# Nanobody design review: mouse Wdr54

The target is WD repeat-containing protein 54 (Wdr54) from Mus musculus.

Target sequence: MFRRERSIPLRSSAAALSNNLSVLQLPARDLTHFGVVHGPSAQLLSAAPEGVPLAQRQLHVKEGAGVSPPLITQVHWCVLPFRVLLVLTSHRGIQMYESDGSVMVYWHALDSGDASSVQAMFARGIAASVHFICVGTCSGRVLVFDIPAKGPNIVLSEELAGHQTPITDIATERAQGQDGVADMVTADDSGVLCVWRSGPEFTLLTRIPGFGVPCPSVQLWQGIVAAGYGNGQVRLYDASTGALHVQISAHARTISALDLAPEVGKLLSAAEDTFVHIWKLNRNPESGSIEVEHCHGECISDTQVCGARFCDPLGSSFAVTGYDLAEILRFGTV

Starting nanobody, numbered sequentially along the chain: EVQLLESGGGEVQPGGSLRLSCAASGFTFSSYDISWYRQAPGKQREWVSTIRSGGRTNYAESVKGRFTISRDNAKNTLYLQMSSLRAEDTAVYYCAAYPDYWSLSYDYWGQGTLVTVKP

Predicted structure:
């Protein structure tokens, strides 16, 4: 049973963007870091479990040489085996920072002055996969950056082709993985999903066709692809076969966030219909079928949800951002 | 400059108690989160407990209910009260301080104090 807890004030309201809440969980320190985007700025907050803000910082989109507007699309903590980088995507490119946001260690411009690219460019979709950071682009290409254990020698090592429309979200396998190997799912504005396996080169394992509806948010857990769609559906696919196992009319409007608590297999879905739902995912051990159970529904007092994330690996608390809402809402179990 | 100095280690029988201290200097102690870590011979260093600048405490599952962390900001001192000690608690105990809430690693470490629980 979840109850509303003390909110964390924001300096600016959350922008109306899907996946507009990022979380870095630090249970050994009893802290959570939050990231929220508003226009050209991202607000970073560090807070105690009772919701007391302890520190804050702002990041800004980098000044660019091109014509792209100074708008951030996402911010995300990429946890690698040997370092944590804070990654910011925007219409100007990709900025990577030390985990505290204090020092930019890498910049990749998308607006390189190519005359054929005078249209608005943007990056969107961020995930860590082993020692790689993967970032989506508006062309449907996914950029793979090879991240060294130390120092600034980050290299664009690969570009993945599997999508023809802008990338909306990227997620890596949330279950405890094998060393050196991780599966990753990418999603786009047409609802196409691609499942990749990391390695010396990323390998396309599965392509799941779209059906004309964007997929703003995606998660991958124990070989289950969870996809949230612009029509309010949650769909669960087998990552290895691409077979649709479950289709839920979970929300009345666009799903703007999915998150997963990997230790307990709980999926969170949040939408512009002002609802957050929590689901329990399982596989039938005999048939291999993916099954789902509804656990909790929460109505967020007349706000379109922009972001929602669990604040701990057990899914005992979650946080929510909403359009034109100048606070992060928090919910926890009794 | 910045110093963390542990003391209070020694030999103790199983079931016994010890109180460790960590004296801090060279920084604004009251503003830091401070932790105890321990390292048994041939093992990796493991987290034991943390106390926040605001006084909130957290414990590793292996010591919860047996160890109590506390701080005295007026004396710039961190304490670890250990009770119901077991052989597996034998280790060098370190205190460590985070410089701010954003850090993922400790800036400052002490040299450690040895605790031995005789079998």
């Amino acid at each position: 049973m979840f109850r509303r807890e003390r909110s964390i004030p924001l300096r600016s309201s959350a922008a109306a963007l899907s996946n507009n809440l990022s979380v870095l969980q630090l249970p050994a320190r009893d802290l959570t870091h939050f990231g929220v985007v508003h226009g050209p700025s991202a607000q970073l907050l560090s807070a105690a479990p009772e919701g007391v803000p302890l520190a804050q910082r702002q990041l800004h989109v980098k000044e660019g040489a091109g014509v792209s507007p100074p708008l951030i699309t996402q911010v995300h903590w990429c946890v690698l085996p040997f370092r944590v980088l804070l990654v910011l995507t925007s219409h100007r490119g990709i900025q990577m920072y030390e985990s505290d946001g204090s020092v930019m260690v890498y910049w990749h411009a998308l607006d390189s002055g190519d005359a054929s690219s005078v249209q608005a460019m943007f990056a969107r979709g961020i995930a860590a996969s082993v020692h790689f950071i993967c970032v989506g682009t508006c062309s449907g290409r996914v950029l793979v950056f090879d991240i060294p254990a130390k120092g600034p020698n980050i290299v664009l090592s690969e570009e993945l082709a599997g999508h023809q429309t802008p990338i909306t979200d990227i997620a890596t396998e949330r279950a405890q993985g094998q060393d050196g190997v991780a599966d990753m799912v990418t999603a786009d504005d047409s609802g196409v999903l691609c499942v990749w396996r990391s390695g010396p080169e990323f390998t396309l394992l599965t392509r799941i066709p779209g059906f004309g509806v964007p997929c703003p948010s995606v998660q991958l857990w124990q070989g289950i692809v969870a996809a949230g769609y612009g029509n309010g559906q949650v769909r669960l696919y087998d990552a290895s076969t691409g077979a649709l196992h479950v289709q839920i009319s979970a929300h009345a409007r666009t799903i703007s966030a999915l998150d997963l608590a990997p230790e307990v297999g709980k999926l969170l879905s949040a939408a512009e219909d002002t609802f957050v739902h929590i689901w329990k995912l399982n596989r039938n051990p005999e048939s291999g079928s993916i099954e789902v159970e509804h656990c909790h529904g929460e109505c967020i007092s007349d706000t379109q949800v922009c972001g929602a994330r669990f604040c701990d690996p057990l899914g005992s608390s979650f946080a929510v951002t909403g359009y034109d809402l100048a606070e992060i809402l928090r919910f926890g179990t009794v | 400059e910045v110093q963390l100095l542990e003391s209070g280690g020694g030999e103790v029988q199983p079931g016994g108690s010890l109180r460790l201290s960590c004296a801090a200097s060279g920084f604004t102690f009251s503003s830091y989160d401070i932790s105890w870590y321990r390292q048994a011979p041939g093992k990796q260093r493991e987290w034991v407990s943390t106390i926040r600048s605001g006084g909130r405490t957290n414990y590793a599952e292996s010591v919860k209910g047996r160890f109590t962390i506390s701080r005295d900001n007026a004396k710039n001192t961190l304490y670890l009260q250990m009770s119901s000690l077991r052989a597996e608690d034998t280790a060098v105990y370190y205190c460590a301080a985070y410089p701010d809430y954003w850090s993922l690693s400790y800036d400052y470490w002490g040299q450690g104090t040895l605790v031995t629980v005789k079998p």

All structures and outcomes here are computed predictions, and none has been measured in a laboratory.

## Step 1: A97->R, Y98->D, P99->S

Making A97->R, Y98->D and P99->S in the binder's CDR3 loop leaves predicted binding as poor as at the start. Neither version is placed reliably on the target, so there are no contacts to compare. The starting design remains the reference, the best so far and the basis for the next step.

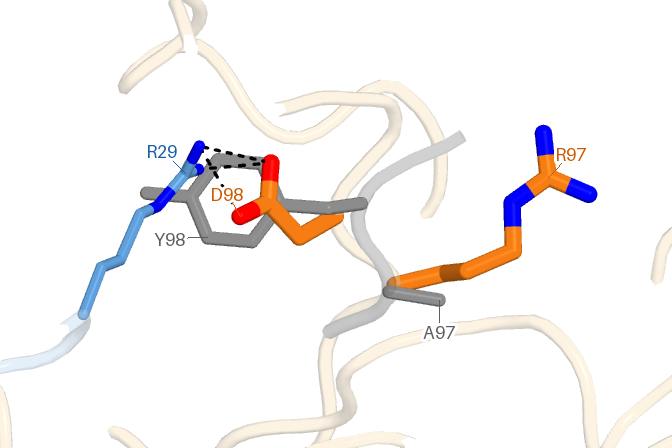
Y98->D and A97->R near target R29, with the old binder laid onto the new pose, old side chains in gray, new ones in orange and the target in blue. Each close-up shows one of several predicted models, with close polar atoms joined by dashes; the discussion ignores those that don't recur across predictions.

## Step 2: D33->W, Y98->E

With D33->W in CDR1 and Y98->E in CDR3, the prediction is equally poor. One loop trades an acid for an aromatic ring and the other does the reverse, but no dependable binding mode emerges. Neither replacement is kept.

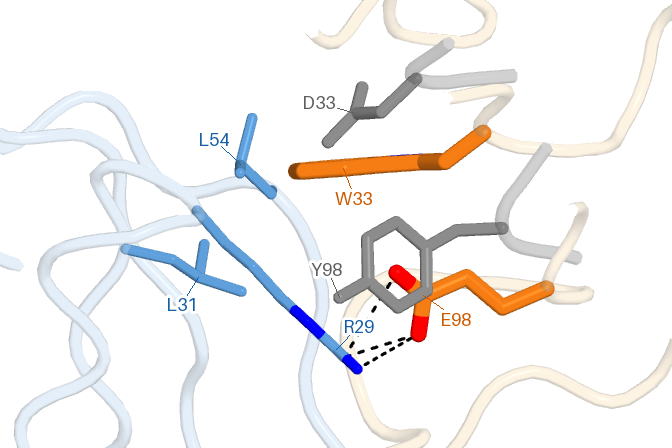
D33->W and Y98->E with target R29, L31 and L54.

## Step 3: A97->R, P99->S

The CDR3 pair A97->R and P99->S comes out level with the reference. This repeats step 1 while retaining binder Y98, and the placement is still uncertain, so losing that tyrosine does not alone explain the earlier result. The reference stands.

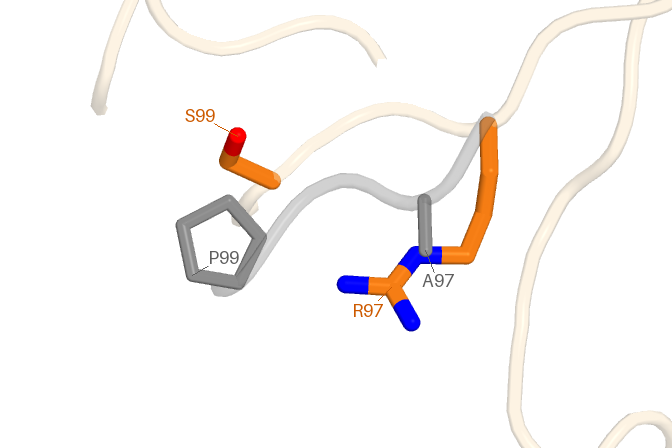
A97->R and P99->S, with no target residue near enough to draw.

## Step 4: N58->Y, P99->S

Combining N58->Y in CDR2 with P99->S in CDR3 makes no difference by the score. Even with an added aromatic ring and one less rigid proline, the nanobody finds no convincing position. Both replacements are dropped.

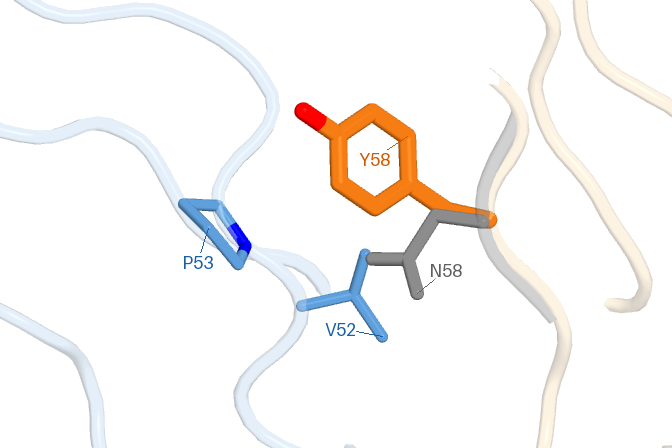
N58->Y near target V52 and P53, with the old binder overlaid on the new pose.

## Step 5: D33->E, A97->R, Y106->T

Predicted affinity increases greatly with D33->E in CDR1 plus A97->R and Y106->T in CDR3. The nanobody now has a well-defined pose, in which its E33 lies against target R29 and forms a salt bridge with it. Binder R97 and T106 make no consistent contact with the target.

Glutamate is one methylene longer than aspartate, and that reach may bring its charge to the arginine. A97->R did not help in steps 1 and 3, but here it or Y106->T could be shaping CDR3, so the credit belongs to the combination. All three enter the new reference.

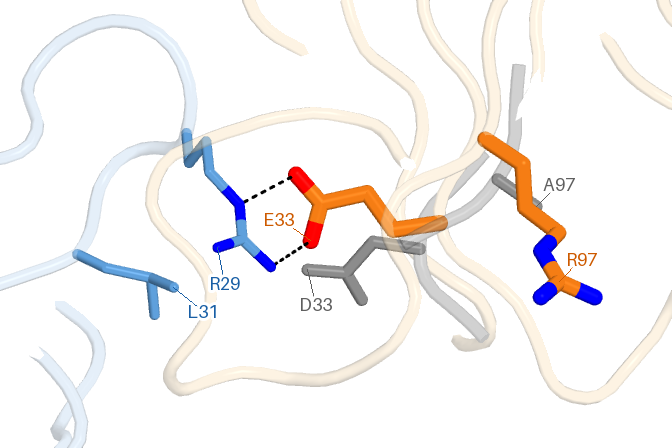
D33->E and A97->R with target R29 and L31.

## Step 6: T50->V, R52->H, Y98->Q

T50->V and R52->H in CDR2, together with Y98->Q in CDR3, leave predicted affinity about the same. Binder T50 hydrogen-bonds to the backbone of target A28, whereas valine, lacking the hydroxyl, only grazes A28 and R29. H52 retains R52's bond to the target R29 backbone but loses the bond to the D30 backbone and the packing against L31. Q98 rests on target R29 as the tyrosine does.

Elsewhere, binder R56 leaves target P49 and E50 for the D30 backbone, binder N58 bonds to D30, and the binder's Y101 backbone bonds to target H33. These gains may offset the losses. The reference is unchanged.

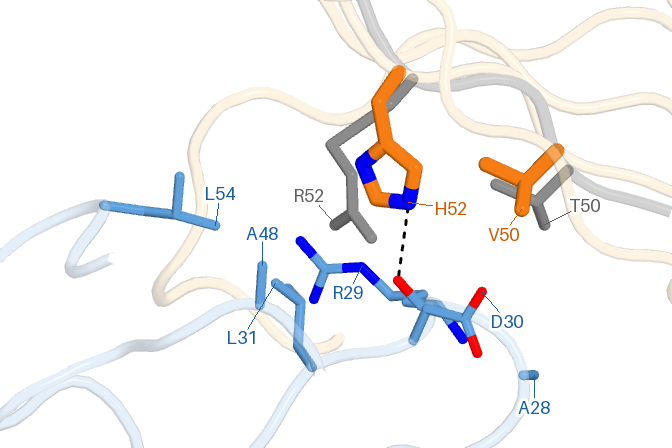
R52->H and T50->V with target A28, R29, D30, L31, A48 and L54.

## Step 7: Y101->F, W102->S

The CDR3 replacements Y101->F and W102->S are predicted to destabilize the complex severely. In the reference, binder Y101 lies against target L54 and A55 and bonds to R29 through its backbone. Binder W102 nestles among target H33, L44, L45, S46, A55, Q56, R57 and D100. The variant no longer has a reliable pose.

Serine cannot fill the space of an indole ring, while phenylalanine removes only a hydroxyl. Losing the tryptophan is therefore the likelier cause, although it is not tested alone. Both are rejected.

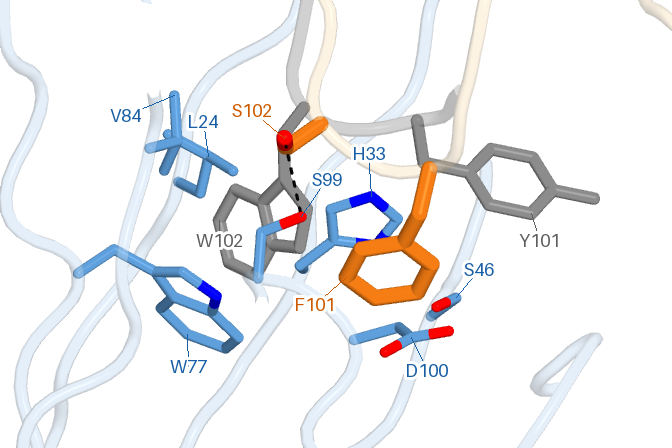
W102->S and Y101->F, with the old binder overlaid on the new pose, among target L24, H33, S46, W77, V84, S99 and D100.

## Step 8: R56->K, P99->S

Predicted binding is slightly weaker with R56->K in CDR2 and P99->S in CDR3. Lysine preserves the arginine's salt bridges to target D30 and E50 but gives up its packing against P49. Binder position 99 has no lasting target contact in either form. The lost packing or a looser loop could explain the small cost, and the reference stays.

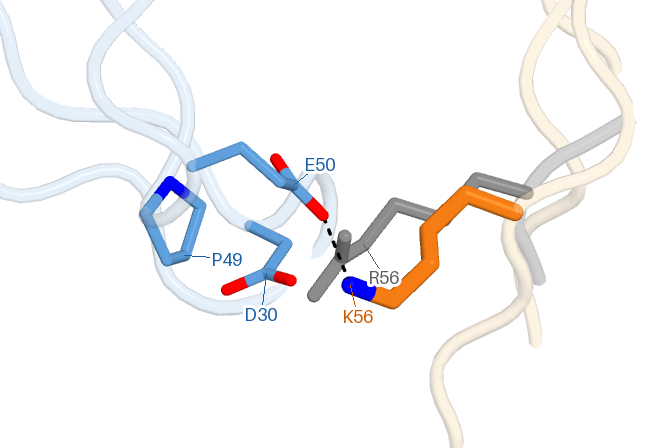
R56->K beside target D30, P49 and E50.

## Step 9: R56->H, P99->S, S105->G

R56->H in CDR2, with P99->S and S105->G in CDR3, comes out ahead in the prediction. H56 hydrogen-bonds to target D30, forgoing the arginine's salt bridges to D30 and E50 and its contact with P49. Binder positions 99 and 105 have no steady partner on the target before or after.

The contacts do not explain the gain, though they suggest those salt bridges are dispensable. Because step 8 also has P99->S, the advantage over that variant lies with H56, G105 or both. Glycine may let CDR3 bend more easily. All three are carried forward.

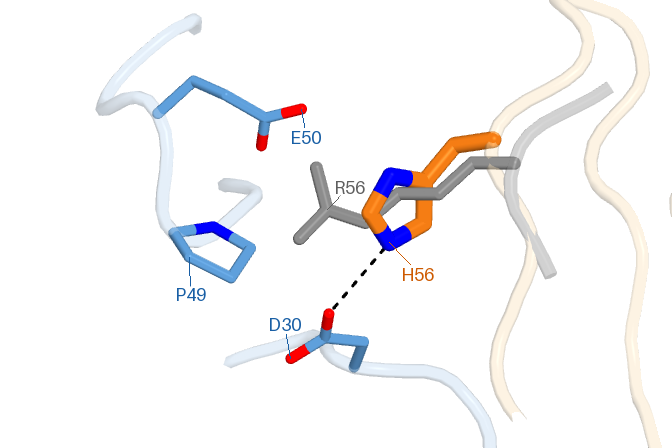
R56->H beside target D30, P49 and E50.

## Step 10: L104->F, G105->S, Y108->H

The CDR3 set L104->F, G105->S and Y108->H is inferior by the score. Binder L104 sits against target L26, V84 and S99, and phenylalanine extends this to L24, H33 and W77. Binder H56 and N58 also gain contacts with target D30, as does binder Y101 with target L31. Positions 105 and 108 make no stable contact in either version.

A broader interface thus brings no predicted benefit. The ring may fit awkwardly, or the other replacements may disturb the loop. None is kept.

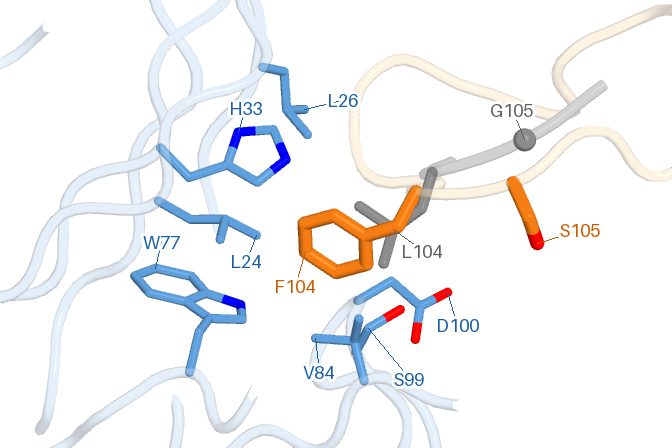
L104->F and G105->S with target L24, L26, H33, W77, V84, S99 and D100.

## Step 11: S53->R, G105->S

With S53->R in CDR2 and G105->S in CDR3, predicted affinity decreases. Neither position engages the target steadily, before or after, so contacts offer no explanation. G105->S is shared with step 10, which hints that serine suits this loop less well than glycine, though neither step isolates it. The reference holds.

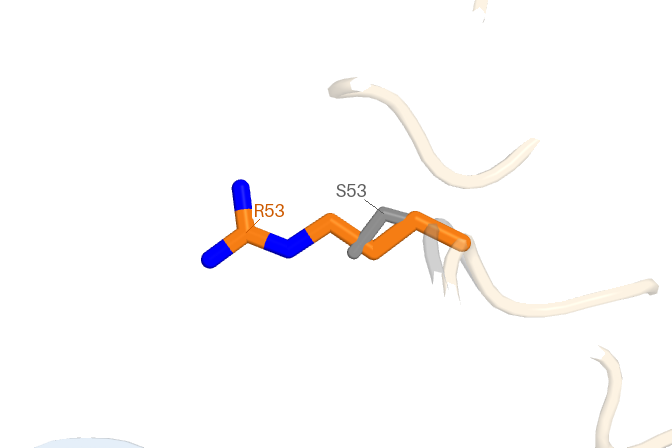
S53->R, with no target residue close enough to show.

## Step 12: S103->A, G105->E

Together, S103->A and G105->E in CDR3 are predicted to stabilize the complex. Binder position 103 bonds to target R29 through its own backbone, so the bond survives removal of the hydroxyl. E105, like the glycine, has no persistent target contact.

With the contacts unchanged, an effect on loop shape or overall charge is plausible. Glycine is evidently not required at 105. Both replacements join the reference.

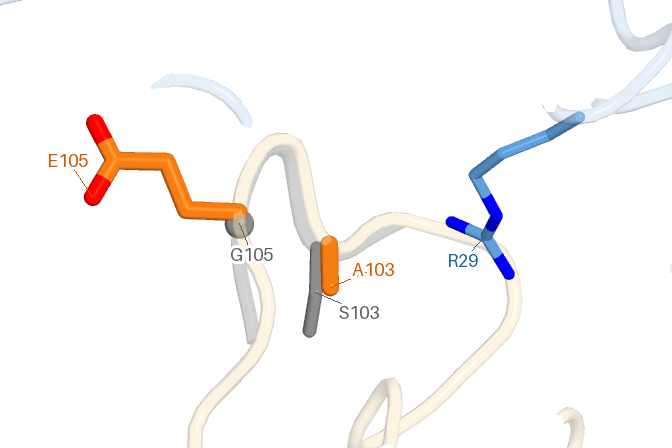
S103->A and G105->E with target R29.

## Step 13: T50->H

On its own, T50->H in CDR2 makes predicted binding weaker. In the current reference, T50 only brushes target A28, whereas histidine bonds to the A28 backbone and presses against R29 and D30. Binder R52 and N58 also gain contacts with D30.

In exchange, the binder's framework residue W47 loses its packing on target A28, and N58 loses its bonds to the backbone of target P27 and A28. The larger side chain probably displaces interactions worth more than those it adds. T50 stays.

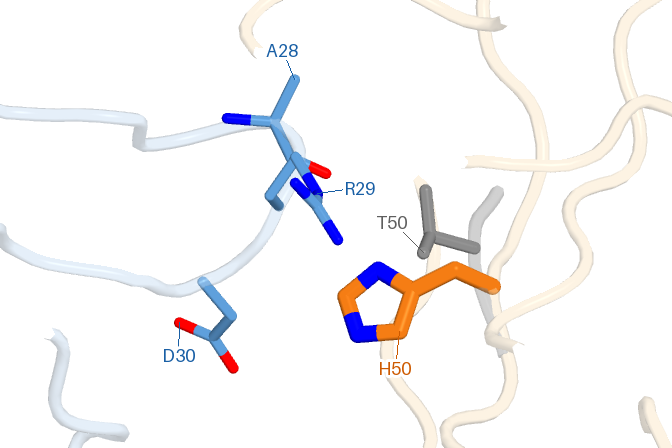
T50->H beside target A28, R29 and D30.

## Step 14: H56->Y, Y101->D

The variant with H56->Y in CDR2 and Y101->D in CDR3 comes out behind in the prediction. Y56 keeps the hydrogen bond to target D30 and adds packing against E50. D101 retains its backbone bond to target R29, adds one to S46 and still touches L54, but loses A55.

As in step 13, binder W47 leaves target A28, and binder N58 trades its bonds to the P27 and A28 backbone for one to D30. This shift may be the cost, as may putting a charge beside hydrophobic L54. Neither replacement is adopted.

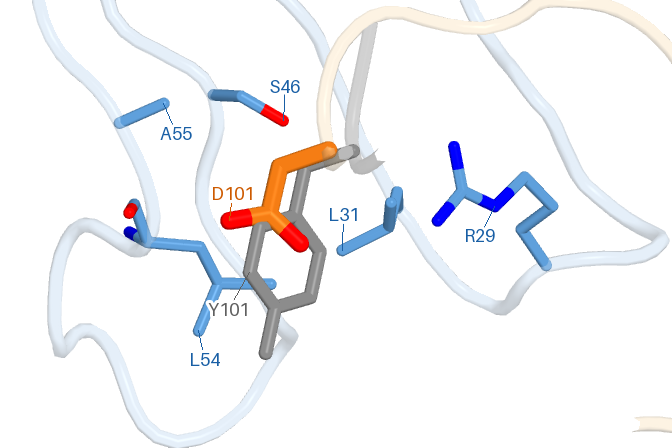
Y101->D with target R29, L31, S46, L54 and A55.

## Final design: D33->E, R56->H, A97->R, P99->S, S103->A, S105->E, Y106->T

The step 12 design is the best overall, with a confidently modelled interface and far stronger predicted binding than the start.

Final sequence: EVQLLESGGGEVQPGGSLRLSCAASGFTFSSYEISWYRQAPGKQREWVSTIRSGGHTNYAESVKGRFTISRDNAKNTLYLQMSSLRAEDTAVYYCARYSDYWALETDYWGQGTLVTVKP

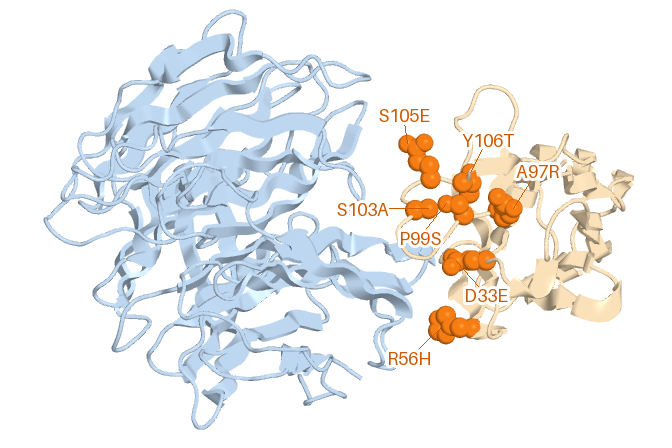
The whole final complex, with the target in pale blue, the binder in pale orange and side chains that differ from the start as orange spheres.

## What the predictions favor on Wdr54

The predictions favor a binder that surrounds target R29. Glutamate at binder position 33 pairs with its charge, Y98 lies against it, and the backbone of binder D100, Y101 and A103 hydrogen-bonds to it. The target stretch from P27 to L31 is further held by binder W47 and the polar side chains of R52, H56 and N58, although position 52 tolerates histidine and 98 glutamine in the combination tried.

On the neighboring strands, the favored side chains are aromatic or hydrophobic. Binder Y101 covers target L54 and A55, W102 fills the site around target H33, L44 to S46 and A55 to R57, and L104 meets target L24, L26, V84 and S99.

The predictions argue for a small residue at binder position 50 and against changes that pull W47 and N58 away from target P27 and A28. Less certainly, because the replacements come in groups, they disfavor shrinking W102, aspartate at 101, phenylalanine at 104 and serine at 105. Added contacts alone are a poor guide to predicted affinity here, and CDR3 positions with no steady target contact may matter as well.